# Binder mutations against a DUF6434 domain-containing protein

The target is a DUF6434 domain-containing protein from Pseudomonadota.

Target sequence: MRDTHEDPSSASGPVRFDWHSDPITRATPVDEHYRNTQNVRRFLVTMCGDGFAFDRAFMAWIRNGVAKTMGDVADEWQRRHTGTVPT

Starting minibinder: NKKIRIKIMKKIIKKLIKELKKIMGDEEDIKELMEHLDKAESEDALDVVLYMVDFAFYIYGKKILRLLN

Predicted complex (target, then binder):
């Protein structure tokens, strides 16, 4: 039964998402191994603009476990830094 | 003196990162924390790095607690 492929489809083994190197999308779950990595920073710069930078308040918010996905993280940064009152 | 405080803060944070390395063993996470530390040139930037280290300790502590259950 196998062997028409010797290929990686059967080796999906990693137990967890690699926060240092795996591609991040809005749907990526914020899991228990989350870290504030350069990979995360690059994703958030892409989503939120060059003004993104990790700061204490934002990292504290991530740590409190409110966000379910990286899309939630990006949306919250934008809410904090674009405001709902544009004046 | 700000330059002296920055040097002291870098020493302390580097020591904390080395202690973190002993307990968690994730070499890429440690490498990235050291890169953040090396690039920090102000007290505000160093405070951010310190919080990143604290964040890593916090997450690791939660992992240990789950293993004990």
């Amino acid at each position: 039964m196998r062997d028409t492929h010797e290929d990686p489809s059967s080796a999906s083994g990693p137990v967890r998402f690699d926060w240092h190197s795996d591609p991040i999308t809005r749907a990526t779950p914020v899991d228990e191994h989350y870290r504030n990595t350069q990979n995360v920073r690059r994703f958030l710069v892409t989503m939120c603009g060059d003004g993104f930078a990790f700061d204490r308040a934002f990292m504290a918010w991530i740590r409190n476990g409110v966000a379910k996905t990286m899309g939630d993280v990006a949306d919250e940064w934008q809410r904090r830094h674009t405001g709902t009152v544009p004046t | 003196n700000k330059k002296i405080r920055i040097k002291i803060m870098k020493k302390i944070i580097k020591k904390l990162i080395k202690e973190l390395k002993k307990i968690m063993g994730d070499e890429e996470d440690i490498k990235e924390l050291m890169e953040h530390l090396d690039k920090a040139e102000s007290e505000d930037a160093l405070d951010v790095v310190l919080y990143m280290v604290d964040f890593a300790f916090y997450i690791y502590g939660k992992k240990i607690l789950r293993l004990l259950n």

All structures and binding effects described here are computed, not measured.

## Asp47→Tyr and Val48→Asn

What happens when the binder's third helix takes Asp47→Tyr and Val48→Asn?

The result is a large predicted loss, so the starting design remains the parent. Asp47 forms a salt bridge with target Arg56 that neutral tyrosine cannot keep, while Val48 grazes target Phe54 and Met59, probably poor company for polar asparagine.

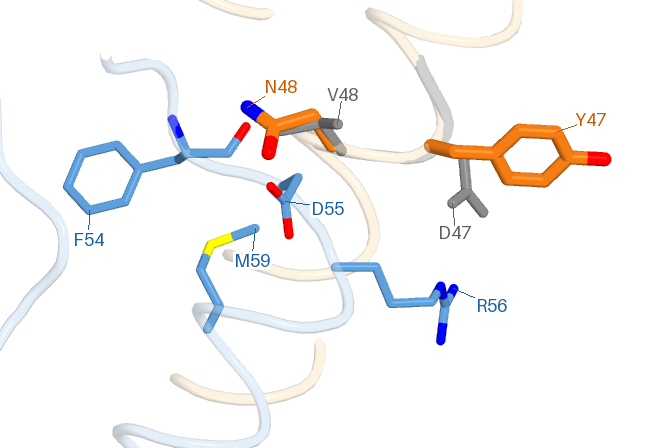
Asp47→Tyr and Val48→Asn on the parent's pose, with old side chains gray, new ones orange, and target Phe54, Arg56 and Met59 blue. The close-ups each come from a single predicted structure, whose polar contacts are dashed; the text goes by what most predictions agree on, which may be fewer bonds.

## Phe55→Thr and Tyr58→Trp

How do Phe55→Thr and Tyr58→Trp fare, further along that helix?

This candidate is expected to be a much weaker binder and is dropped. Phe55 nestles among target Tyr34, Asn36, Met59, Ile62 and Arg63, a space threonine probably underfills. Tyr58 rests on target Arg63, where tryptophan may fit less well.

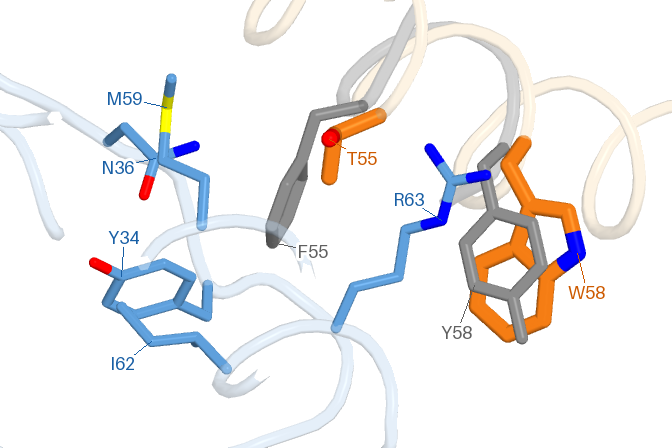
Phe55→Thr and Tyr58→Trp, overlaid near target Tyr34, Met59 and Arg63.

## Phe55→Tyr and Tyr60→Phe

What comes of exchanging aromatic residues through Phe55→Tyr and Tyr60→Phe?

The pair is computed to be highly unfavorable, and the parent stays. Tyr60 only skims target Arg35, whereas Phe55 is closely surrounded. An added hydroxyl there could be hard to accommodate, although neither mutation is tested alone.

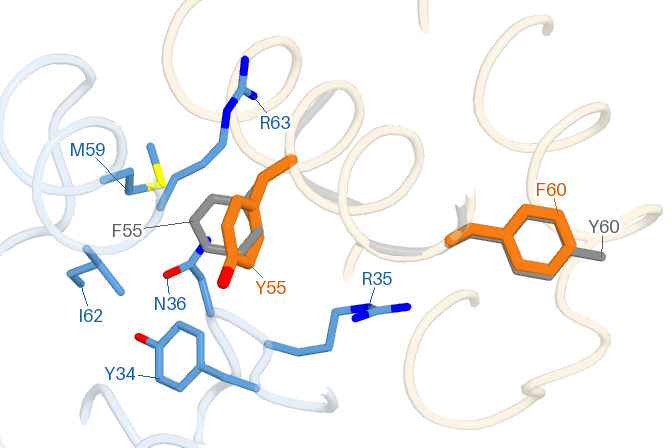
Phe55→Tyr and Tyr60→Phe, overlaid beside target Tyr34, Arg35 and Met59.

## Asp47→Glu and Val48→Leu

Does the extra carbon in each of Asp47→Glu and Val48→Leu matter?

Together they are expected to reduce affinity sharply, and neither is kept. Charge and hydrophobicity are preserved, so geometry is the likely problem, either at the salt bridge to target Arg56 or beside target Phe54 and Met59.

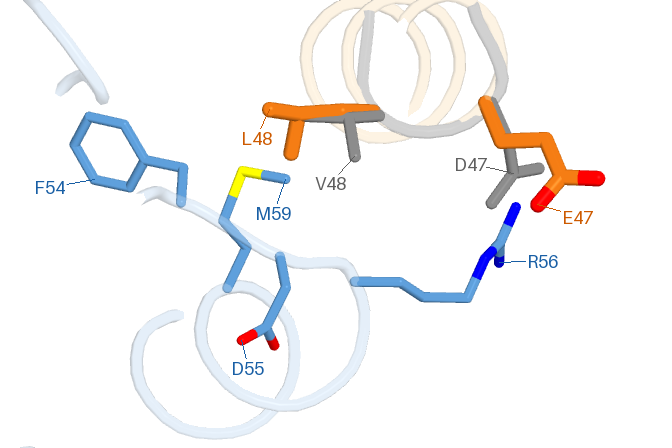
Asp47→Glu and Val48→Leu, overlaid near target Phe54, Arg56 and Met59.

## Met24→Thr and Glu28→His

What do Met24→Thr in the first helix and Glu28→His in the second do?

They bring a large predicted gain, and this candidate becomes the parent. His28 lies against target His20 as Glu28 does, but without a negative charge near target Asp18. Thr24 gives up methionine's faint contact with target Arg35.

Relief of repulsion might help, but the two effects cannot be separated. The contacts are an incomplete explanation: binder Asp29 and Ile59 also lose packing against target Arg35, as does Phe55 against target Ile62.

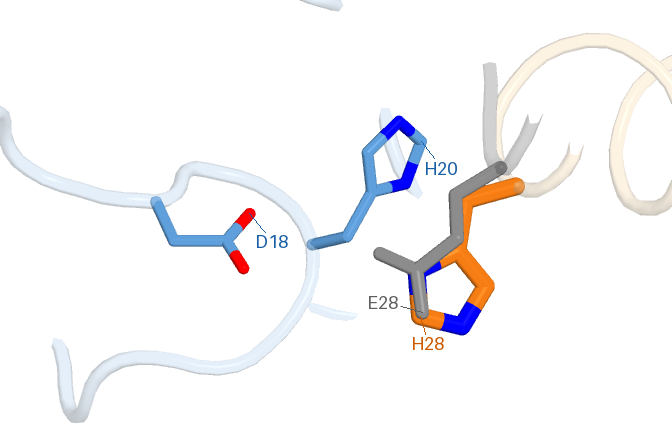
Glu28→His beside target Asp18 and His20.

## Asp47→Tyr and Tyr58→Asp

How does the new parent respond to Asp47→Tyr and Tyr58→Asp?

They are predicted to destabilize the complex severely and are discarded. The salt bridge to target Arg56 is removed, along with the ring resting on target Arg63. Aspartate could in principle attract Arg63, but any such benefit appears insufficient.

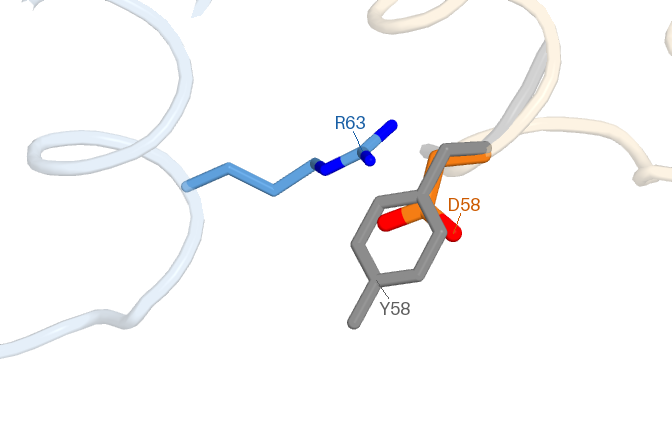
Tyr58→Asp, overlaid next to target Arg63.

## Glu32→Ala and Tyr51→Trp

What follows from the binder mutations Glu32→Ala and Tyr51→Trp?

A steep predicted loss rules them out. Binder Glu32 hydrogen-bonds to target His20 and the backbone of target Gln38, which alanine's methyl cannot do. Tyr51 lies across target Arg56, Met59 and Ala60 and hydrogen-bonds to target Arg63; tryptophan is bulkier and lacks the hydroxyl.

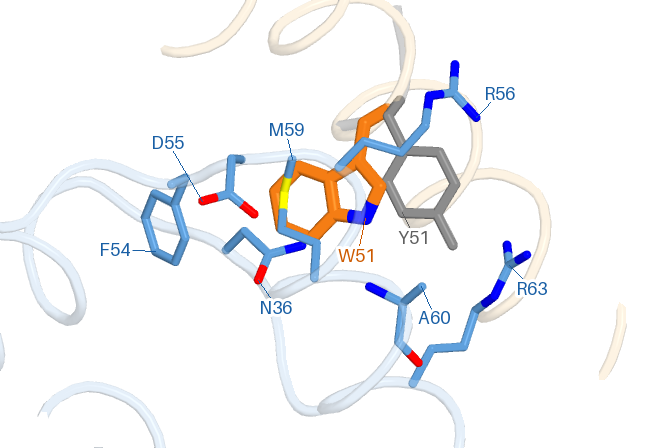
Tyr51→Trp, overlaid among target Arg56, Met59, Ala60 and Arg63.

## Tyr51→Ala and Phe55→Met

What if Tyr51→Ala and Phe55→Met replace two third-helix rings?

The candidate is expected to be a far weaker binder and is set aside. Both rings contact target Met59 and Arg63. Alanine probably leaves a gap, and flexible methionine may not reproduce phenylalanine's flat packing surface.

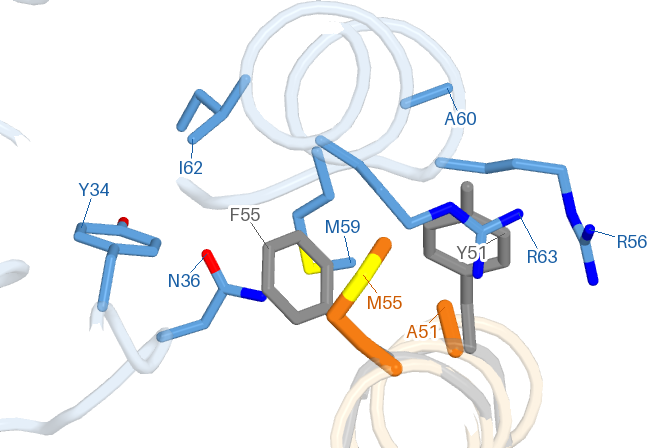
Tyr51→Ala and Phe55→Met, overlaid against target Tyr34, Met59 and Arg63.

## Glu35→Asp and Tyr51→Arg

Where do Glu35→Asp and Tyr51→Arg leave the binder?

They are computed to be strongly unfavorable, so the parent stands. Glu35, in the second helix, hydrogen-bonds to target Gln38, which shorter aspartate may not reach. Arg51 would put a positive charge near target Arg56 and Arg63, inviting repulsion.

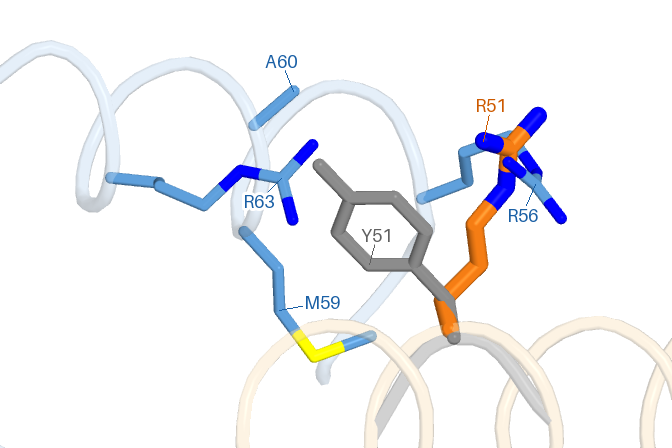
Tyr51→Arg, overlaid near target Arg56, Met59 and Arg63.

## Tyr58→Glu and Arg66→Gly

How do Tyr58→Glu and Arg66→Gly play out, late in the third helix?

They are expected to reduce affinity greatly and go no further. Glutamate replaces the ring that leans on target Arg63. Glycine removes Arg66's salt bridge to target Glu32 and may also loosen the helix.

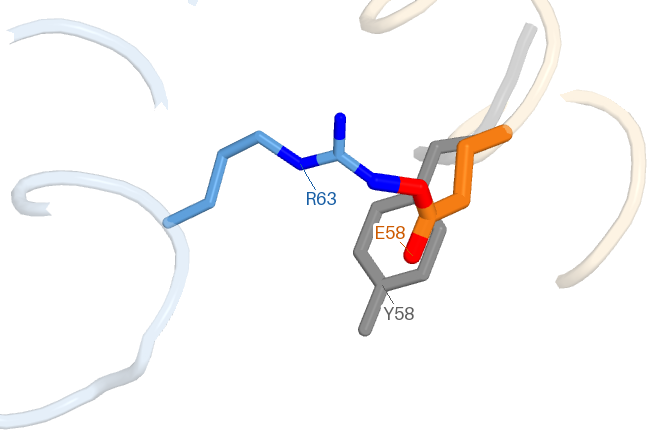
Tyr58→Glu beside target Arg63.

## Asp29→His and Met52→Leu

What is the effect of Asp29→His with Met52→Leu?

The predicted loss is large, and the parent is retained. Asp29, in the second helix, touches target His20 and forms a salt bridge with target Arg35 that histidine is unlikely to replace. Met52 fits against target Phe54 and Met59, where branched leucine may sit awkwardly.

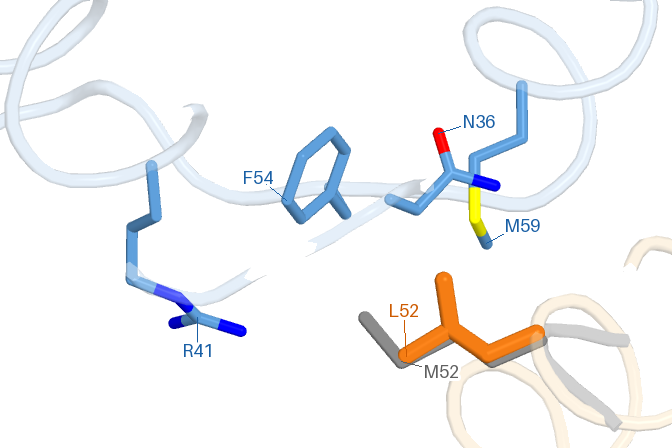
Met52→Leu, overlaid by target Phe54 and Met59.

## Asp29→Asn and Ile59→Val

Do Asp29→Asn and Ile59→Val make a difference?

Yes, they are predicted to destabilize the complex substantially and are rejected. Asparagine keeps aspartate's shape but not the charge that pairs with target Arg35. Ile59 only brushes target Glu32, Tyr34 and Arg35, and valine has less reach still.

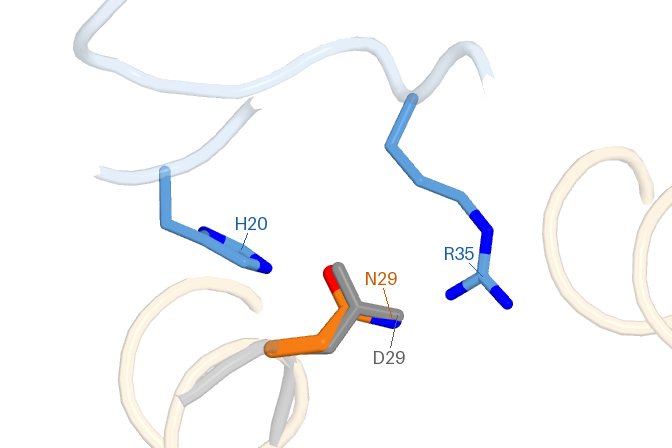
Asp29→Asn, overlaid near target His20 and Arg35.

## Tyr51→Leu and Phe55→Tyr

How does a candidate with Tyr51→Leu and Phe55→Tyr compare?

It is expected to be a much weaker binder than the parent, which stays. Leucine cannot make Tyr51's hydrogen bond to target Arg63, and Tyr55 again brings a hydroxyl toward the seemingly snug site around target Tyr34 and Met59.

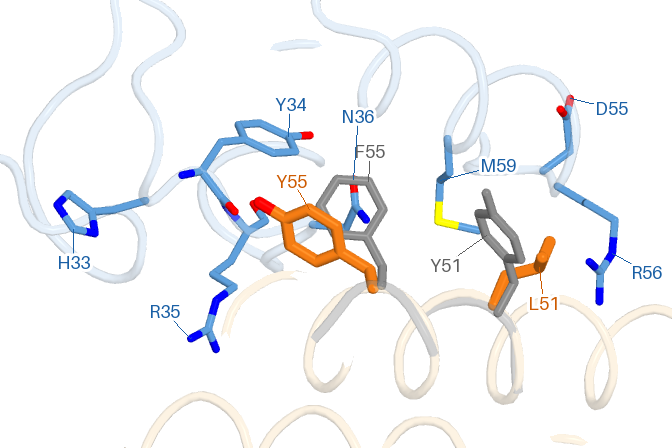
Tyr51→Leu and Phe55→Tyr, overlaid among target Tyr34, Arg56 and Met59.

## Asp47→Pro and Phe55→Met

What about Asp47→Pro together with Phe55→Met?

This combination is computed to be very unfavorable and is dropped. Proline forfeits the salt bridge to target Arg56 and may distort the helix, while methionine replaces the ring that meets target Tyr34, Asn36 and Met59.

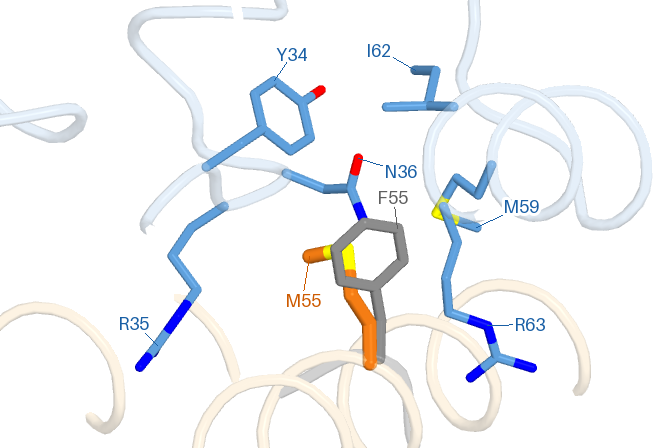
Phe55→Met, overlaid beside target Tyr34, Asn36 and Met59.

## His28→Asn and Val48→Asn

What do two asparagines, His28→Asn and Val48→Asn, bring?

They bring a heavy predicted loss, leaving the parent unchanged. Asn28 offers target His20 less surface than histidine does. Asn48 again puts a polar amide by hydrophobic target Phe54 and Met59. Either could contribute.

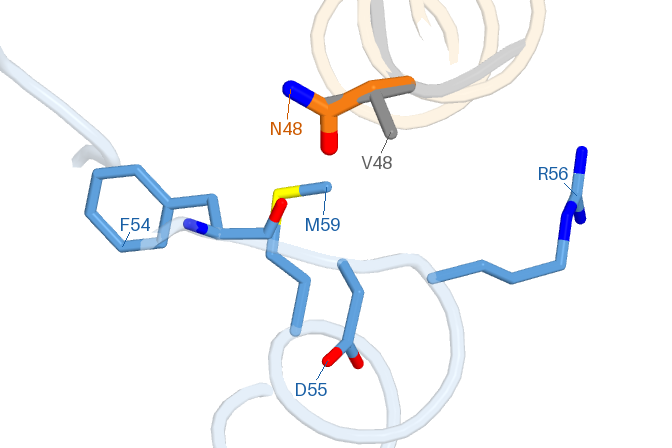
Val48→Asn, overlaid near target Phe54 and Met59.

## His28→Glu and Ile59→Met

What happens when His28→Glu restores the starting residue alongside Ile59→Met?

The pair is expected to enhance affinity, making this candidate the parent. Binder Met59 settles against target Glu32, which isoleucine scarcely reaches. Nearby, Phe55 regains contact with target Ile62, and binder Ala56 now meets target Arg35.

This fuller packing may outweigh the renewed repulsion from target Asp18 as Glu28 rests on target His20. His28 is evidently not required for a predicted advantage over the start, which hints that Thr24 contributes.

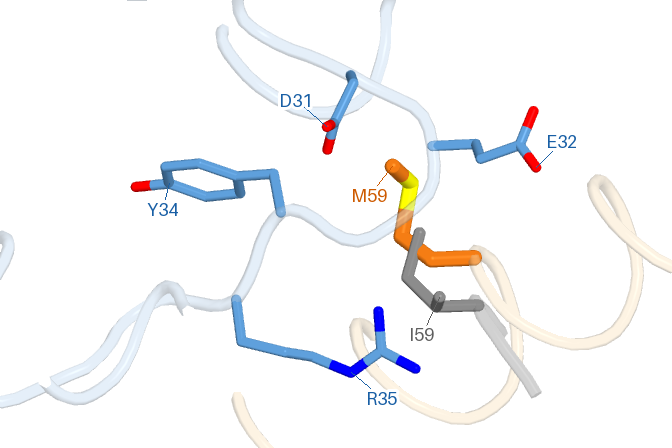
Ile59→Met near target Glu32, Tyr34 and Arg35.

## Ile23→Leu and Lys63→Arg

How do Ile23→Leu in the first helix and Lys63→Arg in the third fare?

They are predicted to stabilize the complex, and both are kept. Neither residue at position 23 contacts the target consistently. Binder Arg63 retains lysine's packing with target His33, loses that with target Glu32, and trades one like-charged target neighbor, Arg16, for another, Arg35. These contacts do not explain the predicted gain.

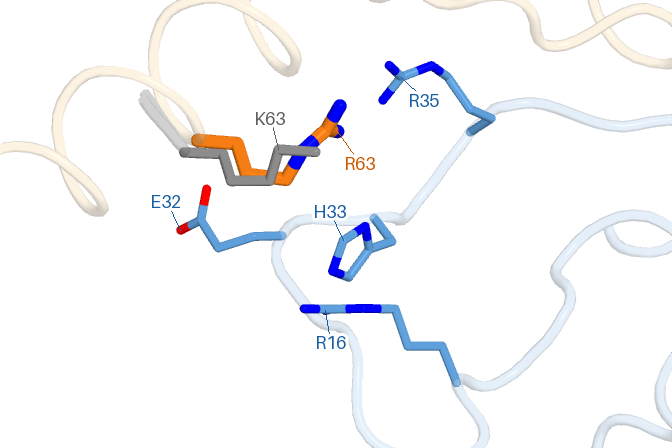
Lys63→Arg with target Arg16, Glu32, His33 and Arg35.

## What the target wants from a binder

The best design carries Ile23→Leu, Met24→Thr, Ile59→Met and Lys63→Arg, and is expected to be a much stronger binder than the start.

Final sequence: NKKIRIKIMKKIIKKLIKELKKLTGDEEDIKELMEHLDKAESEDALDVVLYMVDFAFYMYGKRILRLLN

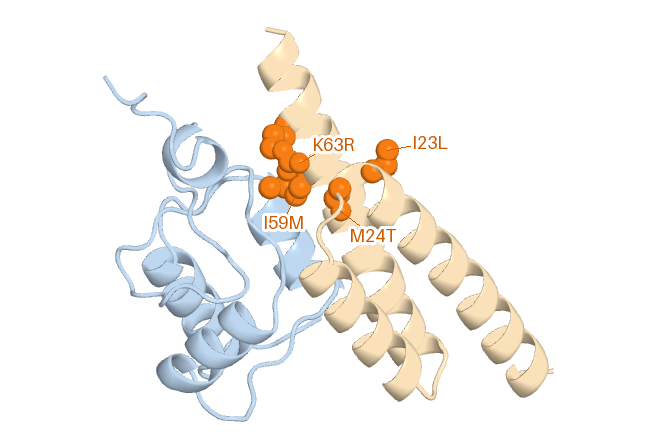
The final complex, with the target pale blue, the binder pale orange and side chains that differ from the start as orange spheres.

The predictions favor a third helix that lays Tyr51, Met52, Phe55 and Tyr58 over the surface around target Met59 and Arg63. Complementary charges surround this patch: binder Asp29, Asp47 and Asp54 pair with target Arg35, Arg56 and Arg63 respectively, and binder Arg66 with target Glu32. From the second helix, binder Glu32 hydrogen-bonds to target His20 and Gln38.

Candidates that reshape those aromatic residues, remove salt bridges or make Val48 polar or larger are all disfavored, even when the mutations look conservative, though paired mutations leave each one's share uncertain. The predicted gains come from keeping this center intact while varying its margins, with methionine at binder position 59, arginine at 63, and Leu23 and Thr24 in the first helix.